# Reading a Charged Interface: Binder Variants Against the Glycine Cleavage System H Protein

The target is the glycine cleavage system H protein.

Target sequence: MSLYFTKSHEWADVDGDIAAVGITDYAAGELGDVVYVELPEVGSAVKAGEKLCEVESVKAASEIFSPVGGVITEVNSELEDAPELINSDAMAAWICKIKIDGLNADLMDEAAYKAGL

Starting binder: GPVEALEFLAERQDDEDLRELINLAIRVIKKVIRTLRRRSRRRFRRRKIRQLIRVLRITRYAISQFDNEDVEEIEAVLDYVIDYFQ

This is the structural model for those sequences.
Amino acid sequence: MSLYFTKSHEWADVDGDIAAVGITDYAAGELGDVVYVELPEVGSAVKAGEKLCEVESVKAASEIFSPVGGVITEVNSELEDAPELINSDAMAAWICKIKIDGLNADLMDEAAYKAGL
Amino acid sequence: GPVEALEFLAERQDDEDLRELINLAIRVIKKVIRTLRRRSRRRFRRRKIRQLIRVLRITRYAISQFDNEDVEEIEAVLDYVIDYFQ
Repeated sequence: MSLYFTKSHEWADVDGDIAAVGITDYAAGELGDVVYVELPEVGSAVKAGEKLCEVESVKAASEIFSPVGGVITEVNSELEDAPELINSDAMAAWICKIKIDGLNADLMDEAAYKAGL
Repeated sequence: GPVEALEFLAERQDDEDLRELINLAIRVIKKVIRTLRRRSRRRFRRRKIRQLIRVLRITRYAISQFDNEDVEEIEAVLDYVIDYFQ
């Protein structure tokens, strides 16, 4: 089980060939109050670094880019009714799960990610 | 149209919080229109529209709490849009 980060403030929690994906607490703090998470469609394919979905806050909209390539197998429907979970516990508020077909070589570990903040 | 009316109303606001809420409403309306034009599964599209209209209603309610001369006009535009998309 390994936790990876992107420069654009997404995290991937990898267990075998499945990644849970979300945004970091830093990104959630920058966005402010999250009011809507545009969950991606289960069964859709995405390449690493491609747009995965969008998040709306009171202040701004943000595009979320996938840290891994693969097929979306699950979405966190809890975020439909409670998008503010991203603000209260961003690292637990996973958005979707992806069956990985390859990892992006540009991913960072937590120490490297925090060093660049 | 309603987006242009809201853009004008947002630009008039000195209150940052009110301006942010009007701008959120504009972004949500634009996303509704974009969602209606997408080639996606009908059930998925309808679910997204329902969720976006819910956000627009919550935004309208938040705007209604301001003591501001433009609130009635903002509410009227939002009510028109909500009714149009249901």

The structures and outcomes below were all computed, not measured, and no effect described here has been tested at the bench.

## Helix 2 and the glutamate strand

The first variant combined three mutations in the binder: E to Y at position 20, K to A at position 31 and R to N at position 47. It was strongly disfavored by the calculation, so the starting design remained the current lead. In that lead, K31 on helix 2 formed salt bridges with target E38, E54 and E56 and lay against Y36, while R47 on helix 3 paired with E80. A31 made only slight contact with Y36 and E38, and N47 only grazed D81. Y20 did gain packing on V58, K59 and A60, plus hydrogen bonds to the target's backbone, but the whole pose shifted. Two positive charges facing acidic residues were lost, which probably outweighed the new contacts, though the three effects cannot be separated.

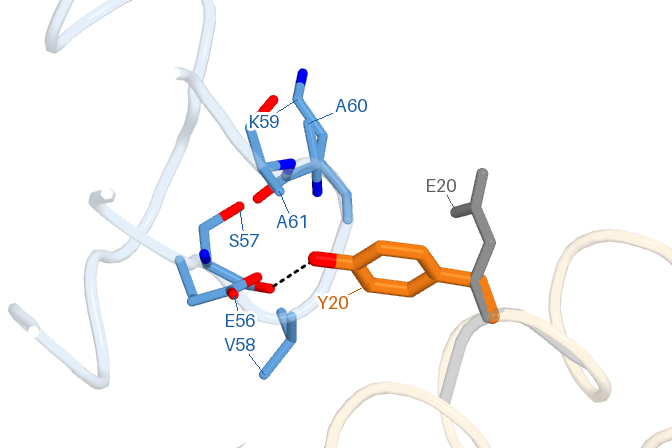
Close-up of E to Y at position 20, with the old binder laid onto the new pose: old side chain gray, new one orange, and target residues E56, S57, V58, K59, A60 and A61 blue. These views use one predicted model apiece and draw its polar contacts as dashes; the text follows the consensus of the predictions, so the two can differ.

The next variant carried R to L at position 27, L to M at position 52 and R to Y at position 54. The calculation strongly disfavored it, and the lead was unchanged. In the lead, R27 on helix 2 paired with target E56, hydrogen-bonded to the backbone of S57 and packed on A60. On helix 3, L52 packed on Y36, and R54 paired with D81 and hydrogen-bonded to the backbone of E80. The model offered no trustworthy placement for the variant, so its new contacts cannot be read. Removing two arginines from an acidic surface is a plausible cause, but the mutations came as a set.

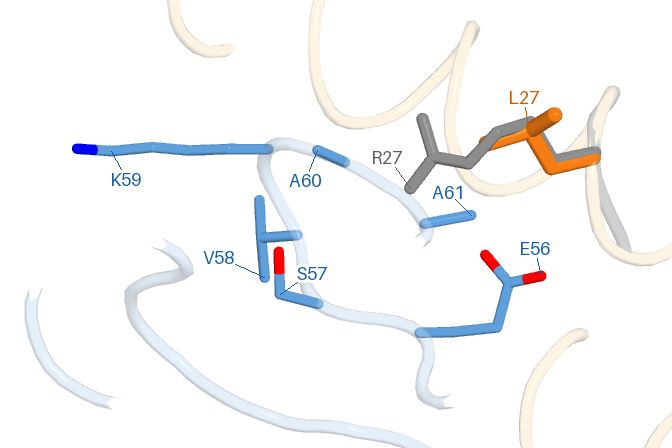
Close-up of R to L at position 27, with the variant laid onto the earlier design's pose and target residues E56, S57, V58, K59, A60 and A61 shown.

Then came K to H at position 31, F to L at position 44 and Q to S at position 51. This set was strongly disfavored, and the starting design stayed in front. H31 still packed on target Y36, E54 and E56 and hydrogen-bonded to E56, but the salt bridges of K31 were gone. L44 kept contact with E41 and lost P40. S51 made only faint contact with Y36 and E80, where Q51 had packed on both and hydrogen-bonded to E80. Histidine is often uncharged near neutral pH, so weaker charge pairing may have contributed, alongside the shorter side chain at position 51.

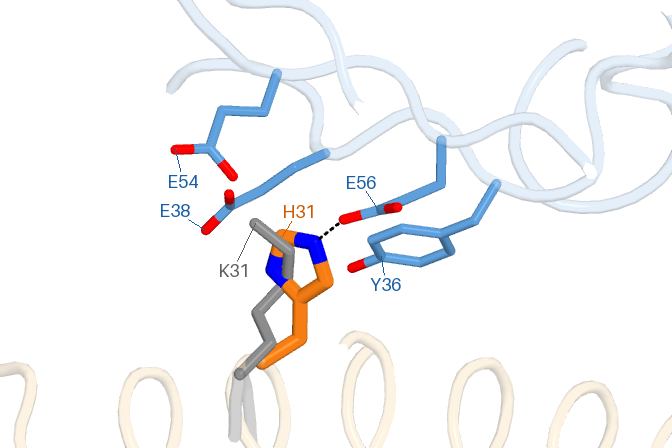
Close-up of K to H at position 31, with target residues Y36, E38, E54 and E56.

Another triple variant changed K to R at position 31, R to Y at position 34 and Q to N at position 51. It was disfavored, though less severely than the variants before it, and was not carried forward. R31 kept every listed contact of K31: packing on target Y36 and E56, and salt bridges with E38, E54 and E56. The losses lay elsewhere. Y34 had no steady contact in place of R34's salt bridge with E54, N51 barely reached Y36 and E80, and the unchanged R38 lost its pairing with E38. Retaining a positive charge at position 31 may have limited the damage, but this set cannot prove it.

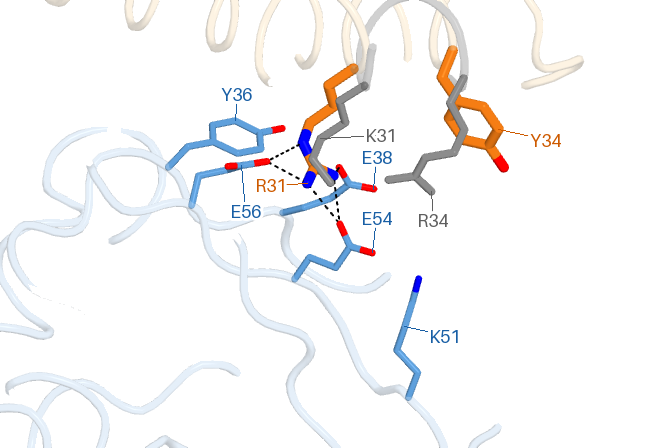
Close-up of K to R at position 31 and R to Y at position 34, with target residues Y36, E38, K51, E54 and E56.

## The edge near E38 and E41

A single mutation followed: T to R at position 35, on helix 2. The calculation neither favored nor disfavored it, and the starting design was kept. T35 had no steady contact with the target, whereas R35 packed on E38 and formed salt bridges with E38 and E41. The pose shifted as well. V28 and V32 of the binder now packed on Y36, but R27 lost its hydrogen bond to the backbone of S57 and its packing on A60, and K31 no longer packed on Y36. The gains and losses may have roughly cancelled.

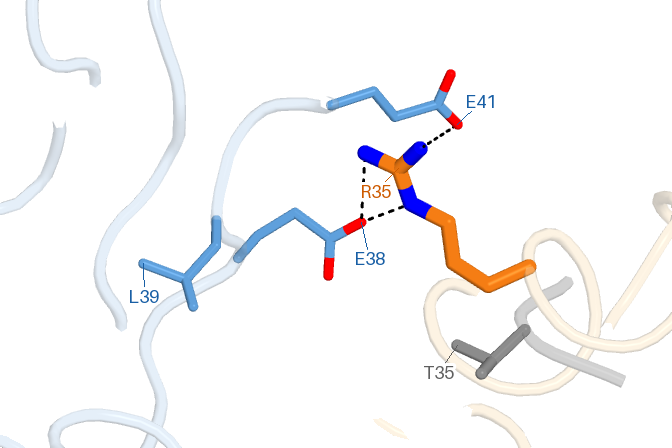
Close-up of T to R at position 35, with the old binder laid onto the new pose and target residues E38, L39 and E41 shown.

## Back to the helix 2 and helix 3 core

The following variant joined R to N at position 27, K to A at position 48 and R to Q at position 54. It was strongly disfavored, leaving the lead as it was. All three lead residues had faced acidic target groups: R27 paired with E56, K48 with E38 and R54 with D81. The replacements are uncharged, and the model gave no reliable pose for them. Losing three positive charges at once is a reasonable explanation, but it does not show which loss mattered most.

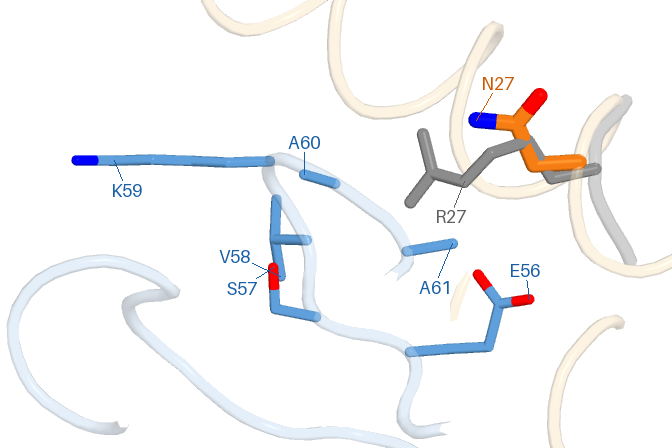
Close-up of R to N at position 27, with the variant laid onto the earlier design's pose and target residues E56, S57, V58, K59, A60 and A61 shown.

K to M at position 31 was then tried alone. The calculation strongly disfavored it, and the lead held. M31 still packed on target Y36 and E56, so the greasy part of the contact survived. The salt bridges with E38, E54 and E56 did not. Because nothing else changed, the result points to this position, and the missing charge is the likeliest reason.

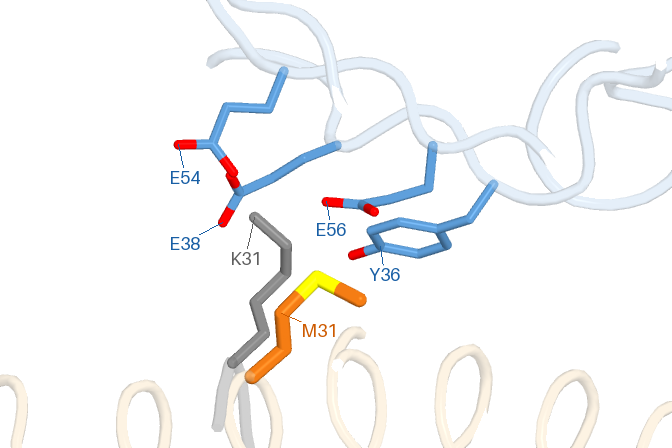
Close-up of K to M at position 31, with target residues Y36, E38, E54 and E56.

Next, L to P at position 24 was tested on its own. This was strongly disfavored, with no change of lead. L24, on helix 2, had packed on target V35; P24 packed on V58 instead. V28 and K31 gained some packing, but on helix 3 K48 lost its salt bridge with E38, L52 its packing on Y36, and R54 its hydrogen bond to the backbone of E80. Proline fits poorly within a helix, so a disturbed helix 2 may account for these distant losses.

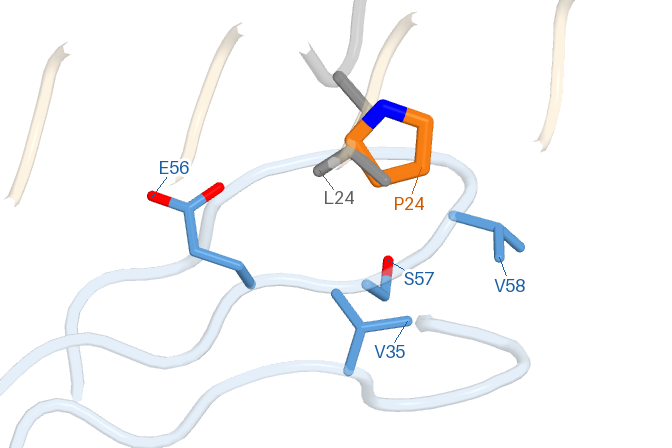
Close-up of L to P at position 24, with target residues V35, E56, S57 and V58.

K to G at position 31 was another single mutation. It was strongly disfavored, and the starting design remained the lead. Glycine has no side chain to replace lysine's charge or its packing on target Y36 and E56. The model found no dependable pose, so there were no new contacts to compare. The lost side chain is a likely cause; glycine also tends to loosen helices.

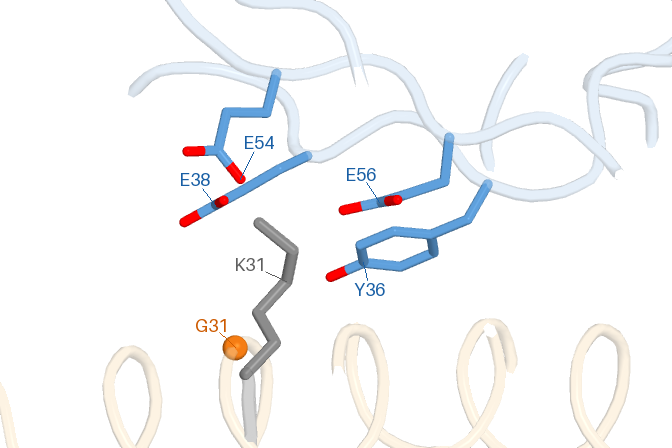
Close-up of K to G at position 31, with target residues Y36, E38, E54 and E56.

One more set paired R to Y at position 27 with F to L at position 44 and L to A at position 52. It was strongly disfavored and set aside. In the lead, R27 paired with target E56, F44 packed on P40 and E41, and L52 packed on Y36. Again no credible pose emerged. Tyrosine cannot supply arginine's positive charge, and alanine offers less surface than leucine, but the variant does not divide the blame among the three.

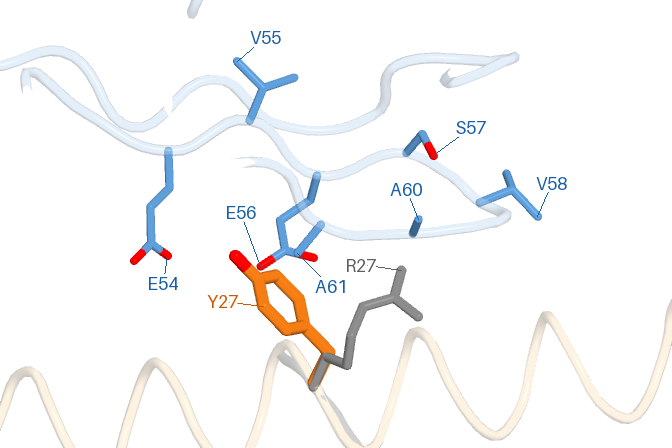
Close-up of R to Y at position 27, with the variant laid onto the earlier design's pose and target residues E54, V55, E56, S57, V58, A60 and A61 shown.

## R35 and its supporting positions

This variant combined T to R at position 35, R to N at position 39 and T to V at position 59. The calculation favored it, and it became the current lead. R35 packed on target E38, paired with it, and hydrogen-bonded to the backbone of L39. V28 and V32 gained packing on Y36, while R27 gave up its contacts with S57 and A60. Neither N39 nor V59 touched the target steadily, just like the residues they replaced. R35 alone had brought no clear change, so the benefit appeared only with the set; the contacts do not show what the other two mutations added.

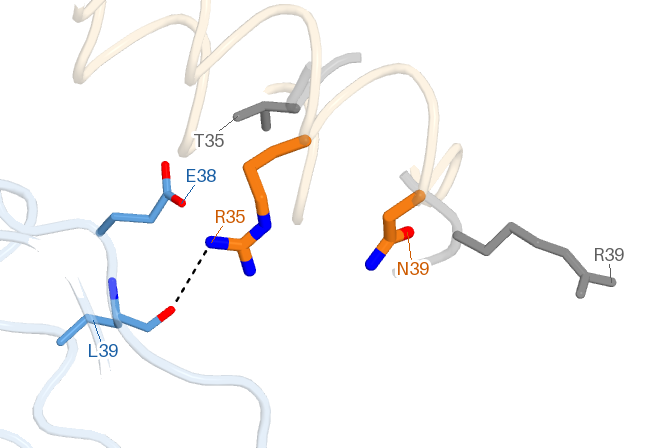
Close-up of T to R at position 35 and R to N at position 39, with the old binder laid onto the new pose and target residues E38 and L39 shown.

With this lead in place, K to M at position 31 was tried again. It was strongly disfavored, and the lead was retained. K31 now formed salt bridges with target E54 and E56; M31 packed on Y36 and E56 instead. R27 regained its hydrogen bond to the S57 backbone, but V28 and V55 lost their packing on Y36. As before, apolar contact seemed a poor substitute for positive charge.

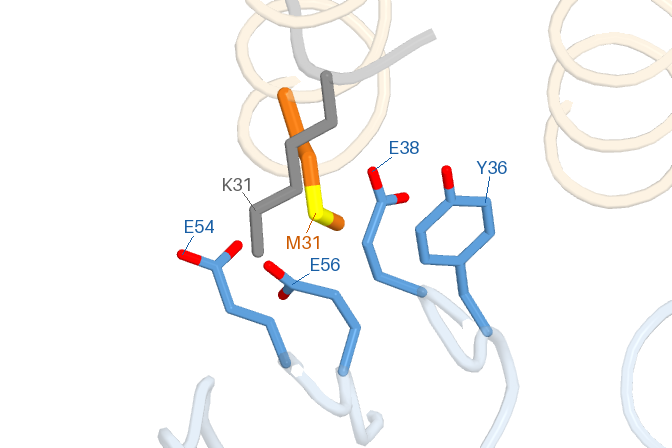
Close-up of K to M at position 31 in the newer lead, with target residues Y36, E38, E54 and E56.

F to I at position 66, in a loop, was neither favored nor disfavored, and the lead was kept. Neither side chain had steady contact with the target. K31 gained packing on Y36 and E38, without a clear effect on the ranking. Swapping one apolar residue for another away from the interface would be expected to matter little.

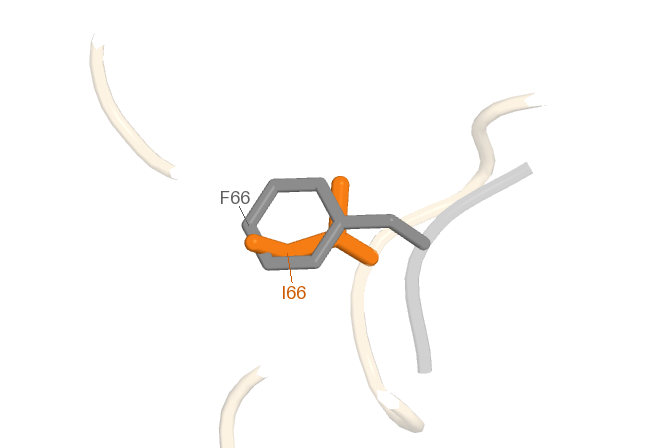
Close-up of F to I at position 66, where no target residue is close enough to be drawn.

K to N at position 31 was strongly disfavored, and the lead did not change. N31 hydrogen-bonded to E54 and E56, the same two glutamates that K31 had held through salt bridges. Asparagine is polar but neutral, so the comparison suggests that polarity without charge is not enough here.

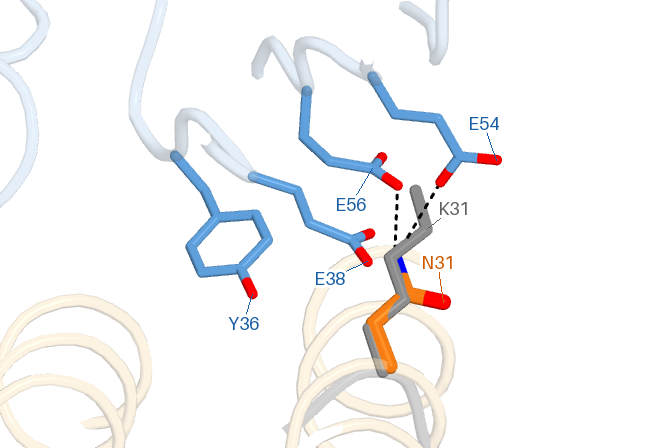
Close-up of K to N at position 31, with target residues Y36, E38, E54 and E56.

A further set joined K to M at position 31 with R to E at position 46 and E to P at position 69. It was strongly disfavored and not adopted. M31 packed on target Y36, E38 and E56 but lost the salt bridges with E54 and E56. Positions 46 and 69 had no steady target contact before or after. The lost charge at position 31 probably contributed; any share from the other two cannot be separated.

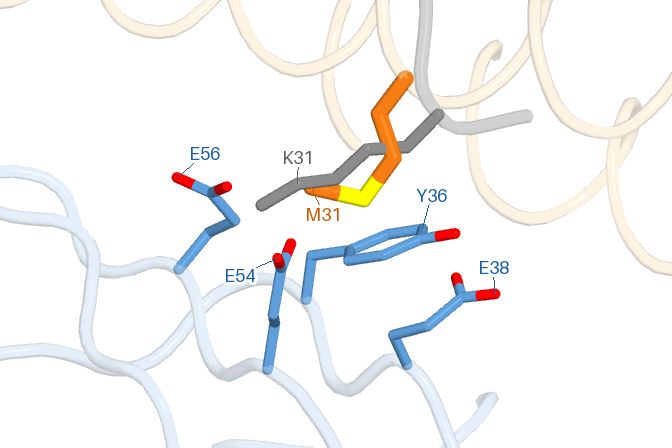
Close-up of K to M at position 31 in the set with changes at positions 46 and 69, with target residues Y36, E38, E54 and E56.

## The V58 patch

A to L at position 62, on helix 3, was tested alone. It was favored by the calculation and became the current lead. A62 had no steady contact with the target, while L62 packed on V58. A larger apolar side chain meeting an apolar valine is a simple explanation for the predicted gain.

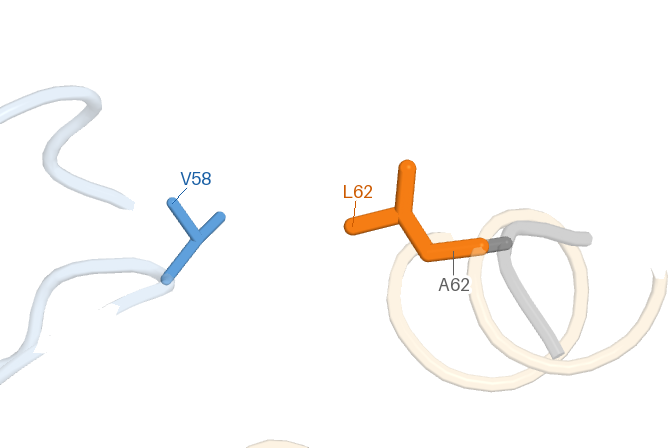
Close-up of A to L at position 62, with target residue V58.

This was the best design overall, strongly favored over the starting one. It carries R35, N39, V59 and L62.

Final binder: GPVEALEFLAERQDDEDLRELINLAIRVIKKVIRRLRRNSRRRFRRRKIRQLIRVLRIVRYLISQFDNEDVEEIEAVLDYVIDYFQ

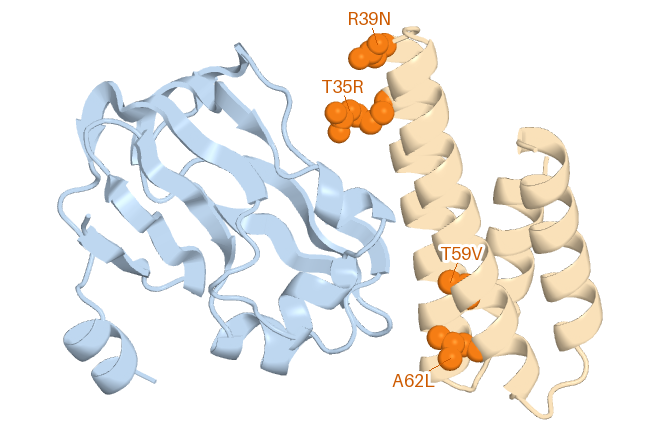
The whole final complex, with the target in pale blue, the binder in pale orange and the side chains that differ from the start as orange spheres.

## What this target wants from a binder

The predictions favor a binder that meets an acidic surface with positive charge and fills the apolar gaps between. Position 31 is the clearest case. Lysine paired with E54 and E56, and methionine, glycine and asparagine were each strongly disfavored as single changes. Arginine kept the contacts, but was tested only within a disfavored set.

Arginine at 27, facing E56, and at 54, near the acidic E80 and D81 edge, also looks worth keeping, as do R47 and K48. That advice is less certain, because their replacements came only in groups. So did those of Q51, which reaches Y36 and E80, and L52. R35 suits the E38 and E41 edge, though its benefit appeared only alongside N39 and V59.

Apolar side chains belong opposite V35, Y36 and V58: L24, V28, V32, V55 and I58 serve there in the final model, and L62 has the cleanest support. What to avoid is a neutral residue at position 31, even one that packs or hydrogen-bonds well, and proline at position 24 within helix 2.